How can a small protein grip a helical surface where greasy methionine and leucine side chains lie among polar and charged ones? It has to cover the nonpolar atoms while leaving the polar groups with partners or access to water. Here that surface belongs to the DNA starvation/stationary phase protection protein of a Calditrichota bacterium, and the binder is a 64-residue, two-helix miniprotein.

Target sequence: MELKTLDTLHEDTTYTQNVSDKMNGLLASFTVYYQNLRGLHWNISGPAFFQLHLQFETLYNRAAVAIDDIAERILAVNGKPLHTLEDYLQQSVIPQTRNVSDDQEAALTVANNIRLLVQAEKEILHAATEHKDDGTADLMTRLIHEQEKDHWMMRAYLGQ

Starting binder: SEEERMRAIFAAFAKNGLDLAQDVARRNARKAREDPRYLEAHLQQVALFERKARLHARLARRYS

This is the structural model for those sequences.
């Protein structure tokens, strides 16, 4: 018996590099989404202020949990999670939100951010499923499930 | 009616907050079993999230 390494759980380095790169894009995007929500939480005005104020806080606290889960999954597949604000802004597919306080605009901004996150999560889920990476696929499925519900709540608020 | 629709949406917001509190509670319960220094922080965090969820529910009932 030959004992070469203790990291053989993820032996396909081409796959692990590819999936960790995709997850770093998701991590960056989630972090910008998190900060967008904090800004919306602070700046929201108009009708339903209290309800949206609290909902945006719920969403960014949920995003913080997801950010930690994604970073730790990157480590689990032998990747290196991005961890600086500059890298997050560079890698994010979600743009920073600036000076939004109108309730309709805020809800639309959140819905659009979630759509981009779900798109990225589905791409990672596809790659992970094809490679039988059950741990990554499970995480992506949970995020998709939670965020499609969050998206529905924002669309419902907008009457869509 | 529009009032009924908005009340249902805000009830969903409240459920979302409760679901988050339950998720955080489950994550922190393991830490508290492993190290009793986390028990008080765990209980305080759960209580905070549950208070916020109850506030959401009250606001949903009183909207419009």
């Amino acid at each position: 018996m030959e004992l070469k390494t203790l990291d053989t759980l993820h032996e396909d380095t081409t796959y692990t590099q590819n999936v960790s790169d995709k997850m770093n894009g998701l991590l960056a995007s989630f972090t910008v989404y998190y900060q967008n929500l904090r800004g919306l939480h602070w700046n929201i005005s108009g009708p339903a202020f209290f309800q949206l104020h609290l909902q945006f806080e719920t969403l960014y606290n949920r995003a913080a949990v997801a950010i930690d889960d994604i970073a730790e999954r990157i480590l689990a597949v032998n990747g290196k999670p991005l961890h600086t604000l500059e890298d997050y802004l560079q890698q994010s597919v979600i743009p920073q939100t600036r000076n939004v306080s109108d309730d309709q605009e805020a809800a639309l901004t959140v819905a659009n951010n979630i759509r981009l996150l779900v798109q990225a999560e589905k791409e990672i889920l596809h790659a992970a499923t094809e490679h039988k990476d059950d741990g990554t696929a499970d995480l992506m499925t949970r995020l998709i499930h939670e965020q499609e519900k969050d998206h529905w709540m924002m669309r419902a608020y907008l009457g869509q | 009616s529009e009032e009924e629709r908005m009340r249902a949406i805000f009830a969903a917001f409240a459920k979302n907050g409760l679901d988050l509190a339950q998720d955080v509670a489950r994550r922190n319960a393991r830490k508290a079993r492993e190290d009793p220094r986390y028990l008080e922080a765990h209980l305080q965090q759960v209580a905070l999230f549950e208070r916020k969820a109850r506030l959401h529910a009250r606001l949903a009932r009183r909207y419009s």

All structures and outcomes here come from computer predictions, and none is measured. Each mutant is made from, and compared with, the best design so far.

Would a mutant with F to S at position 13 outcompete the starting binder? No, it is predicted to lose by a wide margin. F13, on the binder's first helix, nestles among target Q51, L52, Q55, M153 and M154. Small, polar serine probably cannot fill that space, and the mutant finds no reliable binding position.

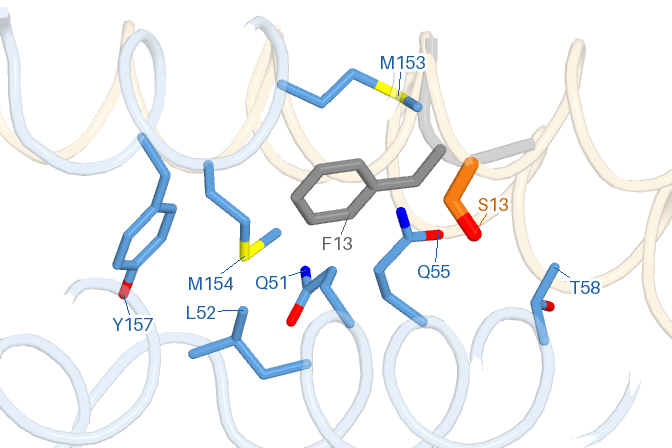
F to S at position 13, overlaid on the earlier pose near target Q51, L52, Q55, M153 and M154, with the old side chain gray, the new one orange and target residues blue. The close-ups each come from a single predicted structure, whose polar contacts are dashed; a bond that most other predictions lack is treated as absent in the text.

How would H to Q at position 56 change engagement with the target? It greatly strengthens predicted engagement, and this becomes the best design so far. On the second helix, histidine hydrogen-bonds to the backbone of target L54 and rests against L54 and Q55. Glutamine still touches L54 but hydrogen-bonds to target Q51, including its backbone, while binder L59 lets go of Q51. Binder F13 also reaches target Y157. The flexible amide may suit this polar spot better than a ring does.

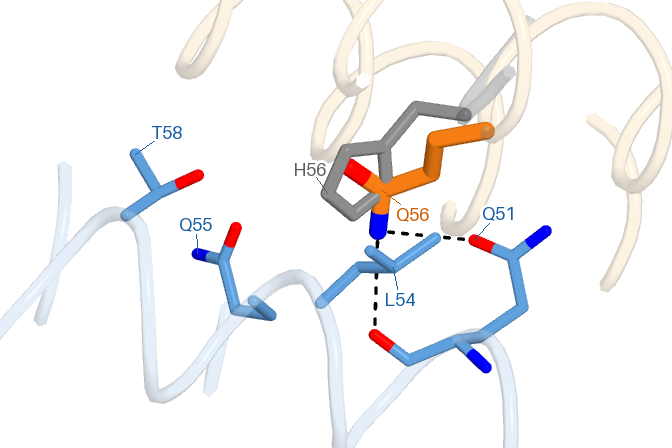
H to Q at position 56, with target Q51, L54, Q55 and T58.

What's the likely effect of M to R at position 6? A loss in predicted binding. Both side chains, near the start of the first helix, lie against target Y157. Uncharged methionine may simply be the better cover for that aromatic ring.

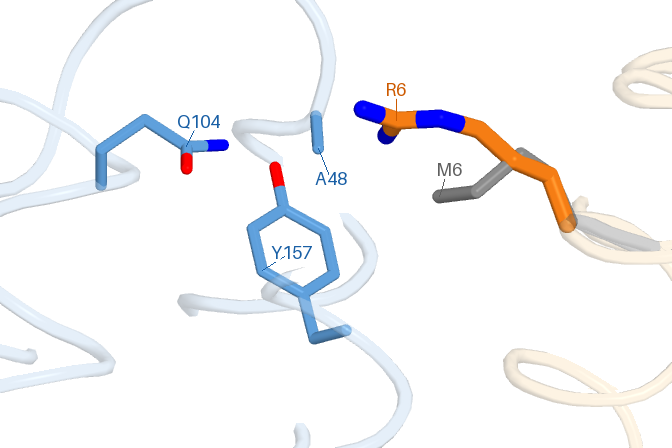
M to R at position 6, with target A48, Q104 and Y157.

True or false: Q to R at position 22 makes a weaker binder. True, the prediction is far weaker. Neither residue at this first-helix position keeps contact with the target, yet binder Q56 loses hydrogen bonds to target Q51 as binder L59 returns there. The effect appears indirect, and the contacts leave its cause unclear.

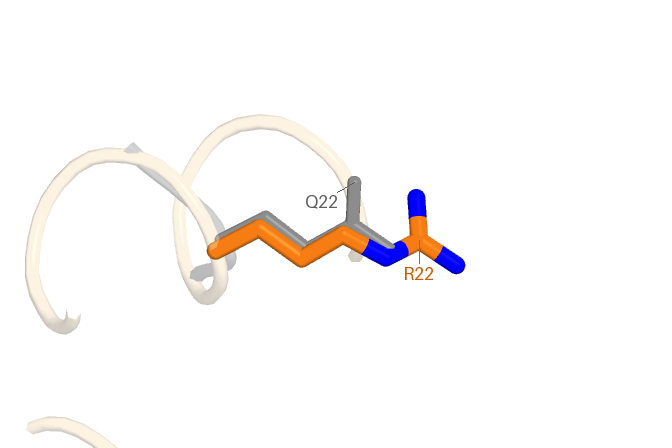
Q to R at position 22, with no target residue close enough to draw.

Would a mutant with A to L at position 11, E to P at position 40 and R to E at position 62 outcompete the best design so far? Yes, it is predicted to, and all three replacements carry forward. Position 11 is on the binder's first helix and the others are on its second. None steadily touches the target before or after, so contacts do not explain the gain, and no single replacement can be credited.

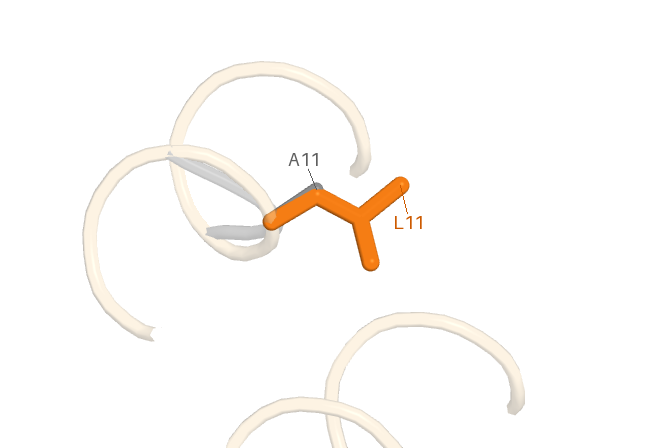
A to L at position 11, with no target residue close enough to draw.

How would M to R at position 6 change engagement in this updated binder? It again weakens predicted engagement. Arginine now adds a hydrogen bond to target Y157 while still resting against it. That bond may not repay the cost of partly shielding a charge from water.

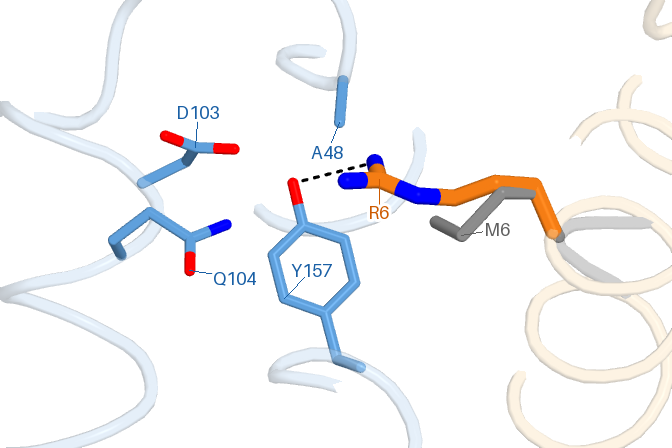
M to R at position 6, with target A48, D103, Q104 and Y157.

What's the likely effect of F to R at position 10? A large predicted loss. The first-helix phenylalanine touches target Q51 and Y157, whereas arginine keeps only Q51. Binder R5 gains a hydrogen bond to the Y157 backbone, but binder M6, F49 and K52 lose packing against target Y157, N61 and E57, respectively. The ring seems to help seat both helices.

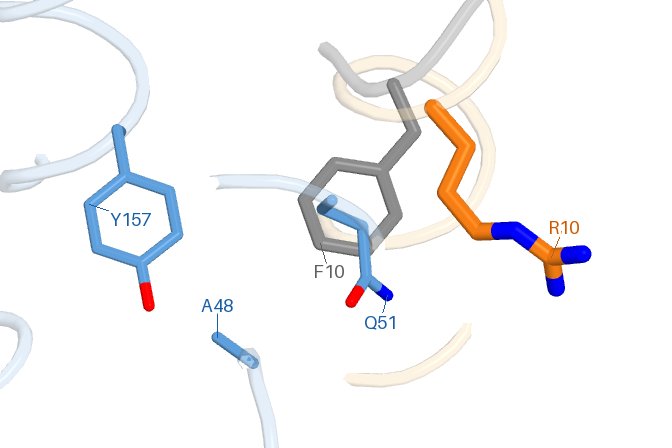
F to R at position 10, with target A48, Q51 and Y157.

True or false: L to A at position 39 makes a weaker binder. False, it is predicted to bind better, and the mutant becomes the best design so far. This second-helix position has no steady target contact in either form. Elsewhere, binder F10 trades target Y157 for A48, binder L55 meets target L54, and binder N16 and D19 lose contact with target T58 and K149, respectively. A small repositioning may be responsible, though these exchanges offer no clear explanation.

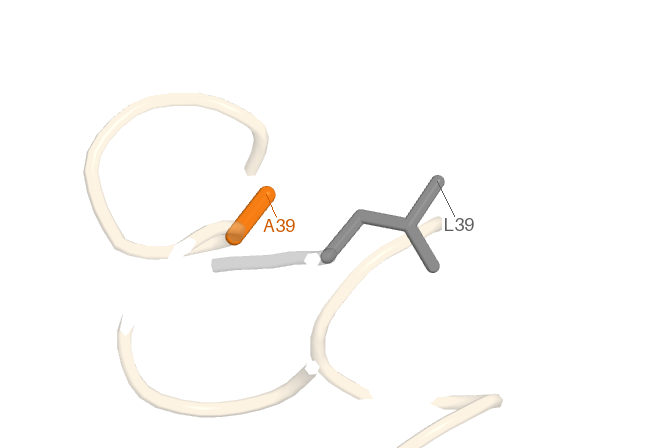
L to A at position 39, with the old binder overlaid on the new pose and no target residue close enough to draw.

Would a mutant with F to Q at position 10, F to T at position 13 and N to T at position 16 outcompete the best design so far? No, it is predicted to fall far behind, with no dependable placement on the target. The first helix gives up two rings, along with an asparagine that hydrogen-bonds to target R62 and D150 and touches M153. Any of these losses could contribute.

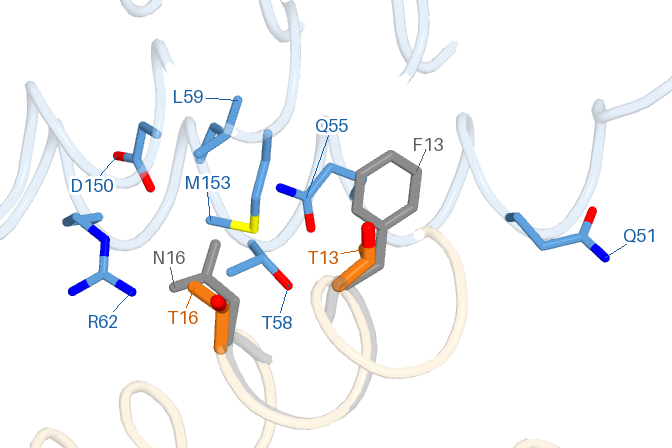
F to T at position 13 and N to T at position 16, overlaid on the earlier pose near target Q51, Q55, R62, D150 and M153.

How would I to V at position 9 change engagement? It leaves predicted engagement about the same, so isoleucine stays. Both branched, nonpolar side chains reach from the first helix to target A156 and Y157, and with valine, binder F10 regains Y157. One carbon fewer seems tolerable here.

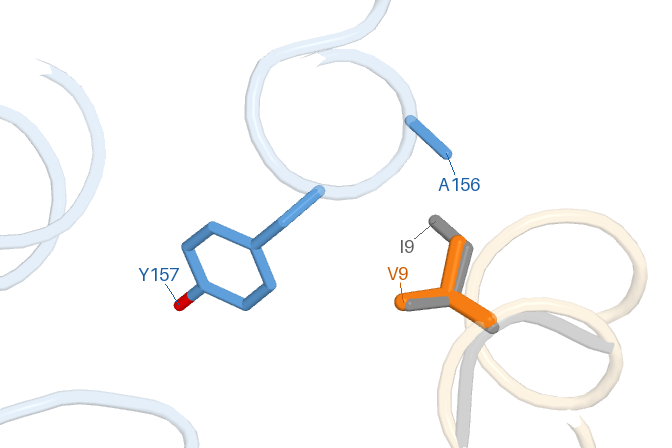
I to V at position 9, with target A156 and Y157.

What's the likely effect of F to V at position 13, R to K at position 27 and Y to Q at position 63? A large predicted loss, leaving the binder's placement uncertain. Besides the F13 ring, the mutant replaces an arginine that lies on target V65 and forms a salt bridge with D69, and a second-helix tyrosine now hydrogen-bonded to target Q51. Shrinking position 13 is a plausible cause, but it is not isolated.

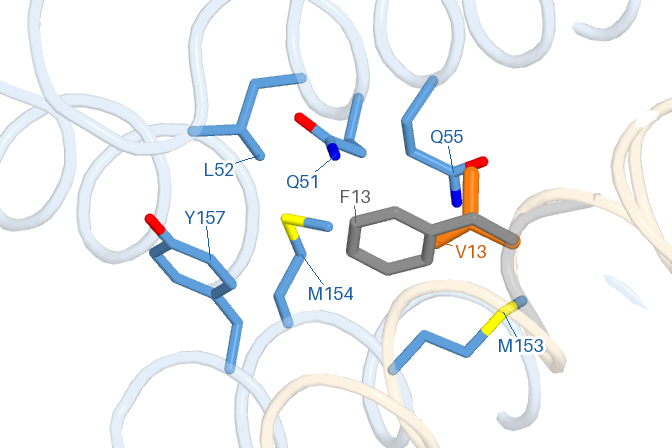
F to V at position 13, overlaid on the earlier pose near target Q51, L52, M153, M154 and Y157.

True or false: L to K at position 20 makes a weaker binder. True, it is predicted to be much weaker, and no convincing complex emerges. Leucine, midway along the first helix, fits against target T58, N61 and R62. Although these residues are polar, their carbon atoms can support nonpolar packing. Lysine probably spoils that fit and brings a positive charge near R62.

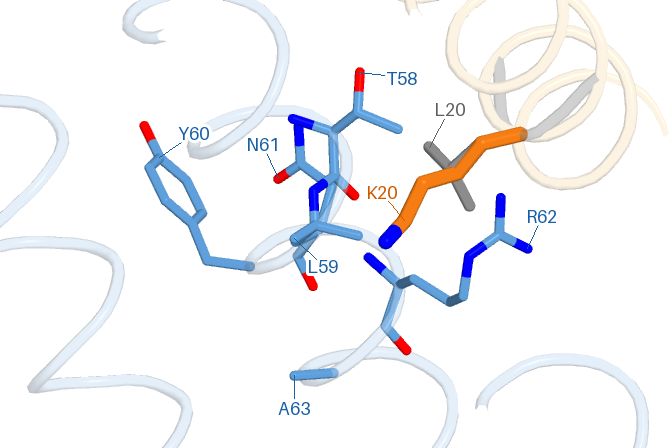
L to K at position 20, overlaid on the earlier pose near target T58, N61 and R62.

Would a mutant with G to Y at position 17, F to S at position 49 and Q to N at position 56 outcompete the best design so far? No, it is predicted to lose heavily, without a trustworthy pose. Binder G17 grazes target T58, binder F49 rests on target N61, and binder Q56 by now only brushes target L54 and T58. Tyrosine may crowd the first helix's approach while the shorter side chains withdraw support from the second, but these effects cannot be separated.

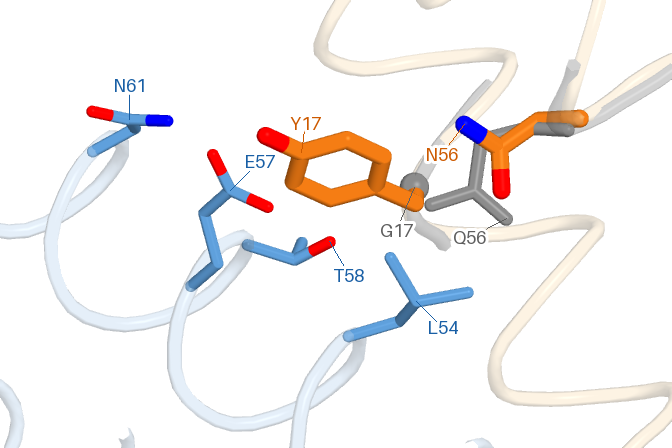
G to Y at position 17 and Q to N at position 56, overlaid on the earlier pose near target L54, E57, T58 and N61.

How would R to I at position 5, F to L at position 13 and L to F at position 55 change engagement? Together they sharply weaken predicted engagement, and the binding position becomes unreliable. Isoleucine cannot reproduce arginine's side-chain hydrogen bond to the backbone of target A156, leucine may underfill the F13 site, and phenylalanine adds bulk beside target L54. Their separate shares are unknown.

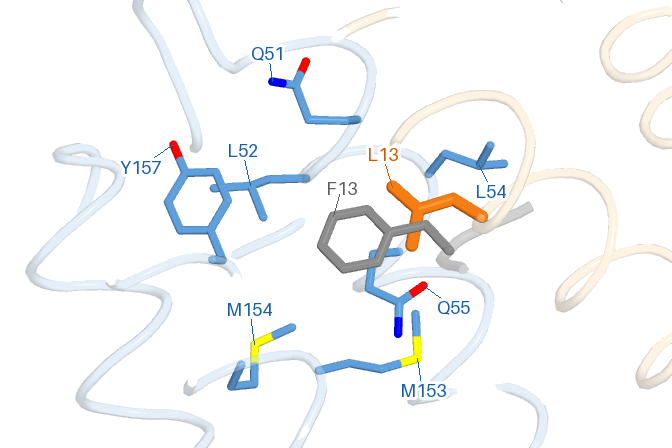
F to L at position 13, with target Q51, L52, Q55, M153, M154 and Y157.

What's the likely effect of L to Y at position 55? No real change in predicted binding, so leucine stays. Either side chain reaches from the second helix to target L54, and with tyrosine, binder Q56 also settles against L54. There appears to be room for a ring, but little reward.

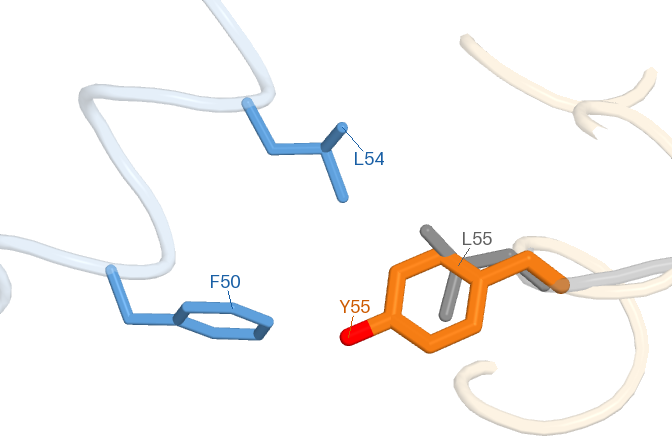
L to Y at position 55, with target F50 and L54.

True or false: I to M at position 9, F to L at position 10 and K to E at position 52 together make a weaker binder. True, the prediction is far weaker, with no well-defined placement. The first two replacements reshape the surface facing target A156, Y157, A48 and Q51. The third turns the salt-bridge partner of target E57 into a like charge. Repulsion is plausible, though altered packing could matter too.

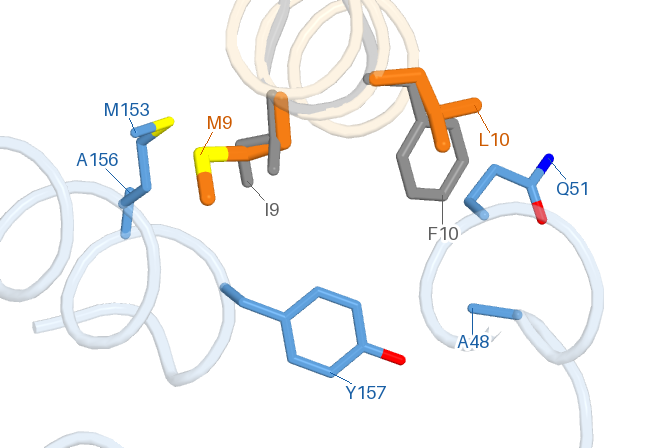
I to M at position 9 and F to L at position 10, overlaid on the earlier pose near target A48, Q51, A156 and Y157.

The best design overall carries A to L at position 11, L to A at position 39, E to P at position 40, H to Q at position 56 and R to E at position 62. It is predicted to bind far better than the start, with a confidently modelled interface.

Final binder: SEEERMRAIFLAFAKNGLDLAQDVARRNARKAREDPRYAPAHLQQVALFERKARLQARLAREYS

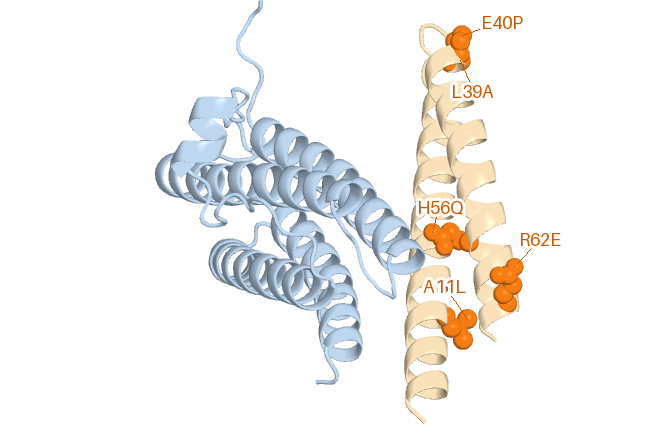
The final complex, with the target pale blue, the binder pale orange and side chains that differ from the start shown as orange spheres.

The predictions favor a first helix with a nonpolar face: phenylalanine at 13 against the target patch around L52, M153 and M154, phenylalanine at 10, leucine at 20, and methionine at 6 with isoleucine or valine at 9 beside target Y157. On the second helix, they prefer glutamine to histidine at 56, although its hydrogen bonds do not persist, and accept leucine or tyrosine at 55. Binder R5, N16, R27, K52 and Y63 supply polar links to target A156, R62 and D150, D69, E57 and Q51, respectively, though none is tested alone. The predictions argue against shrinking F13, putting positive charges at binder positions 6, 10, 20 or 22, and assuming that positions away from the interface are neutral.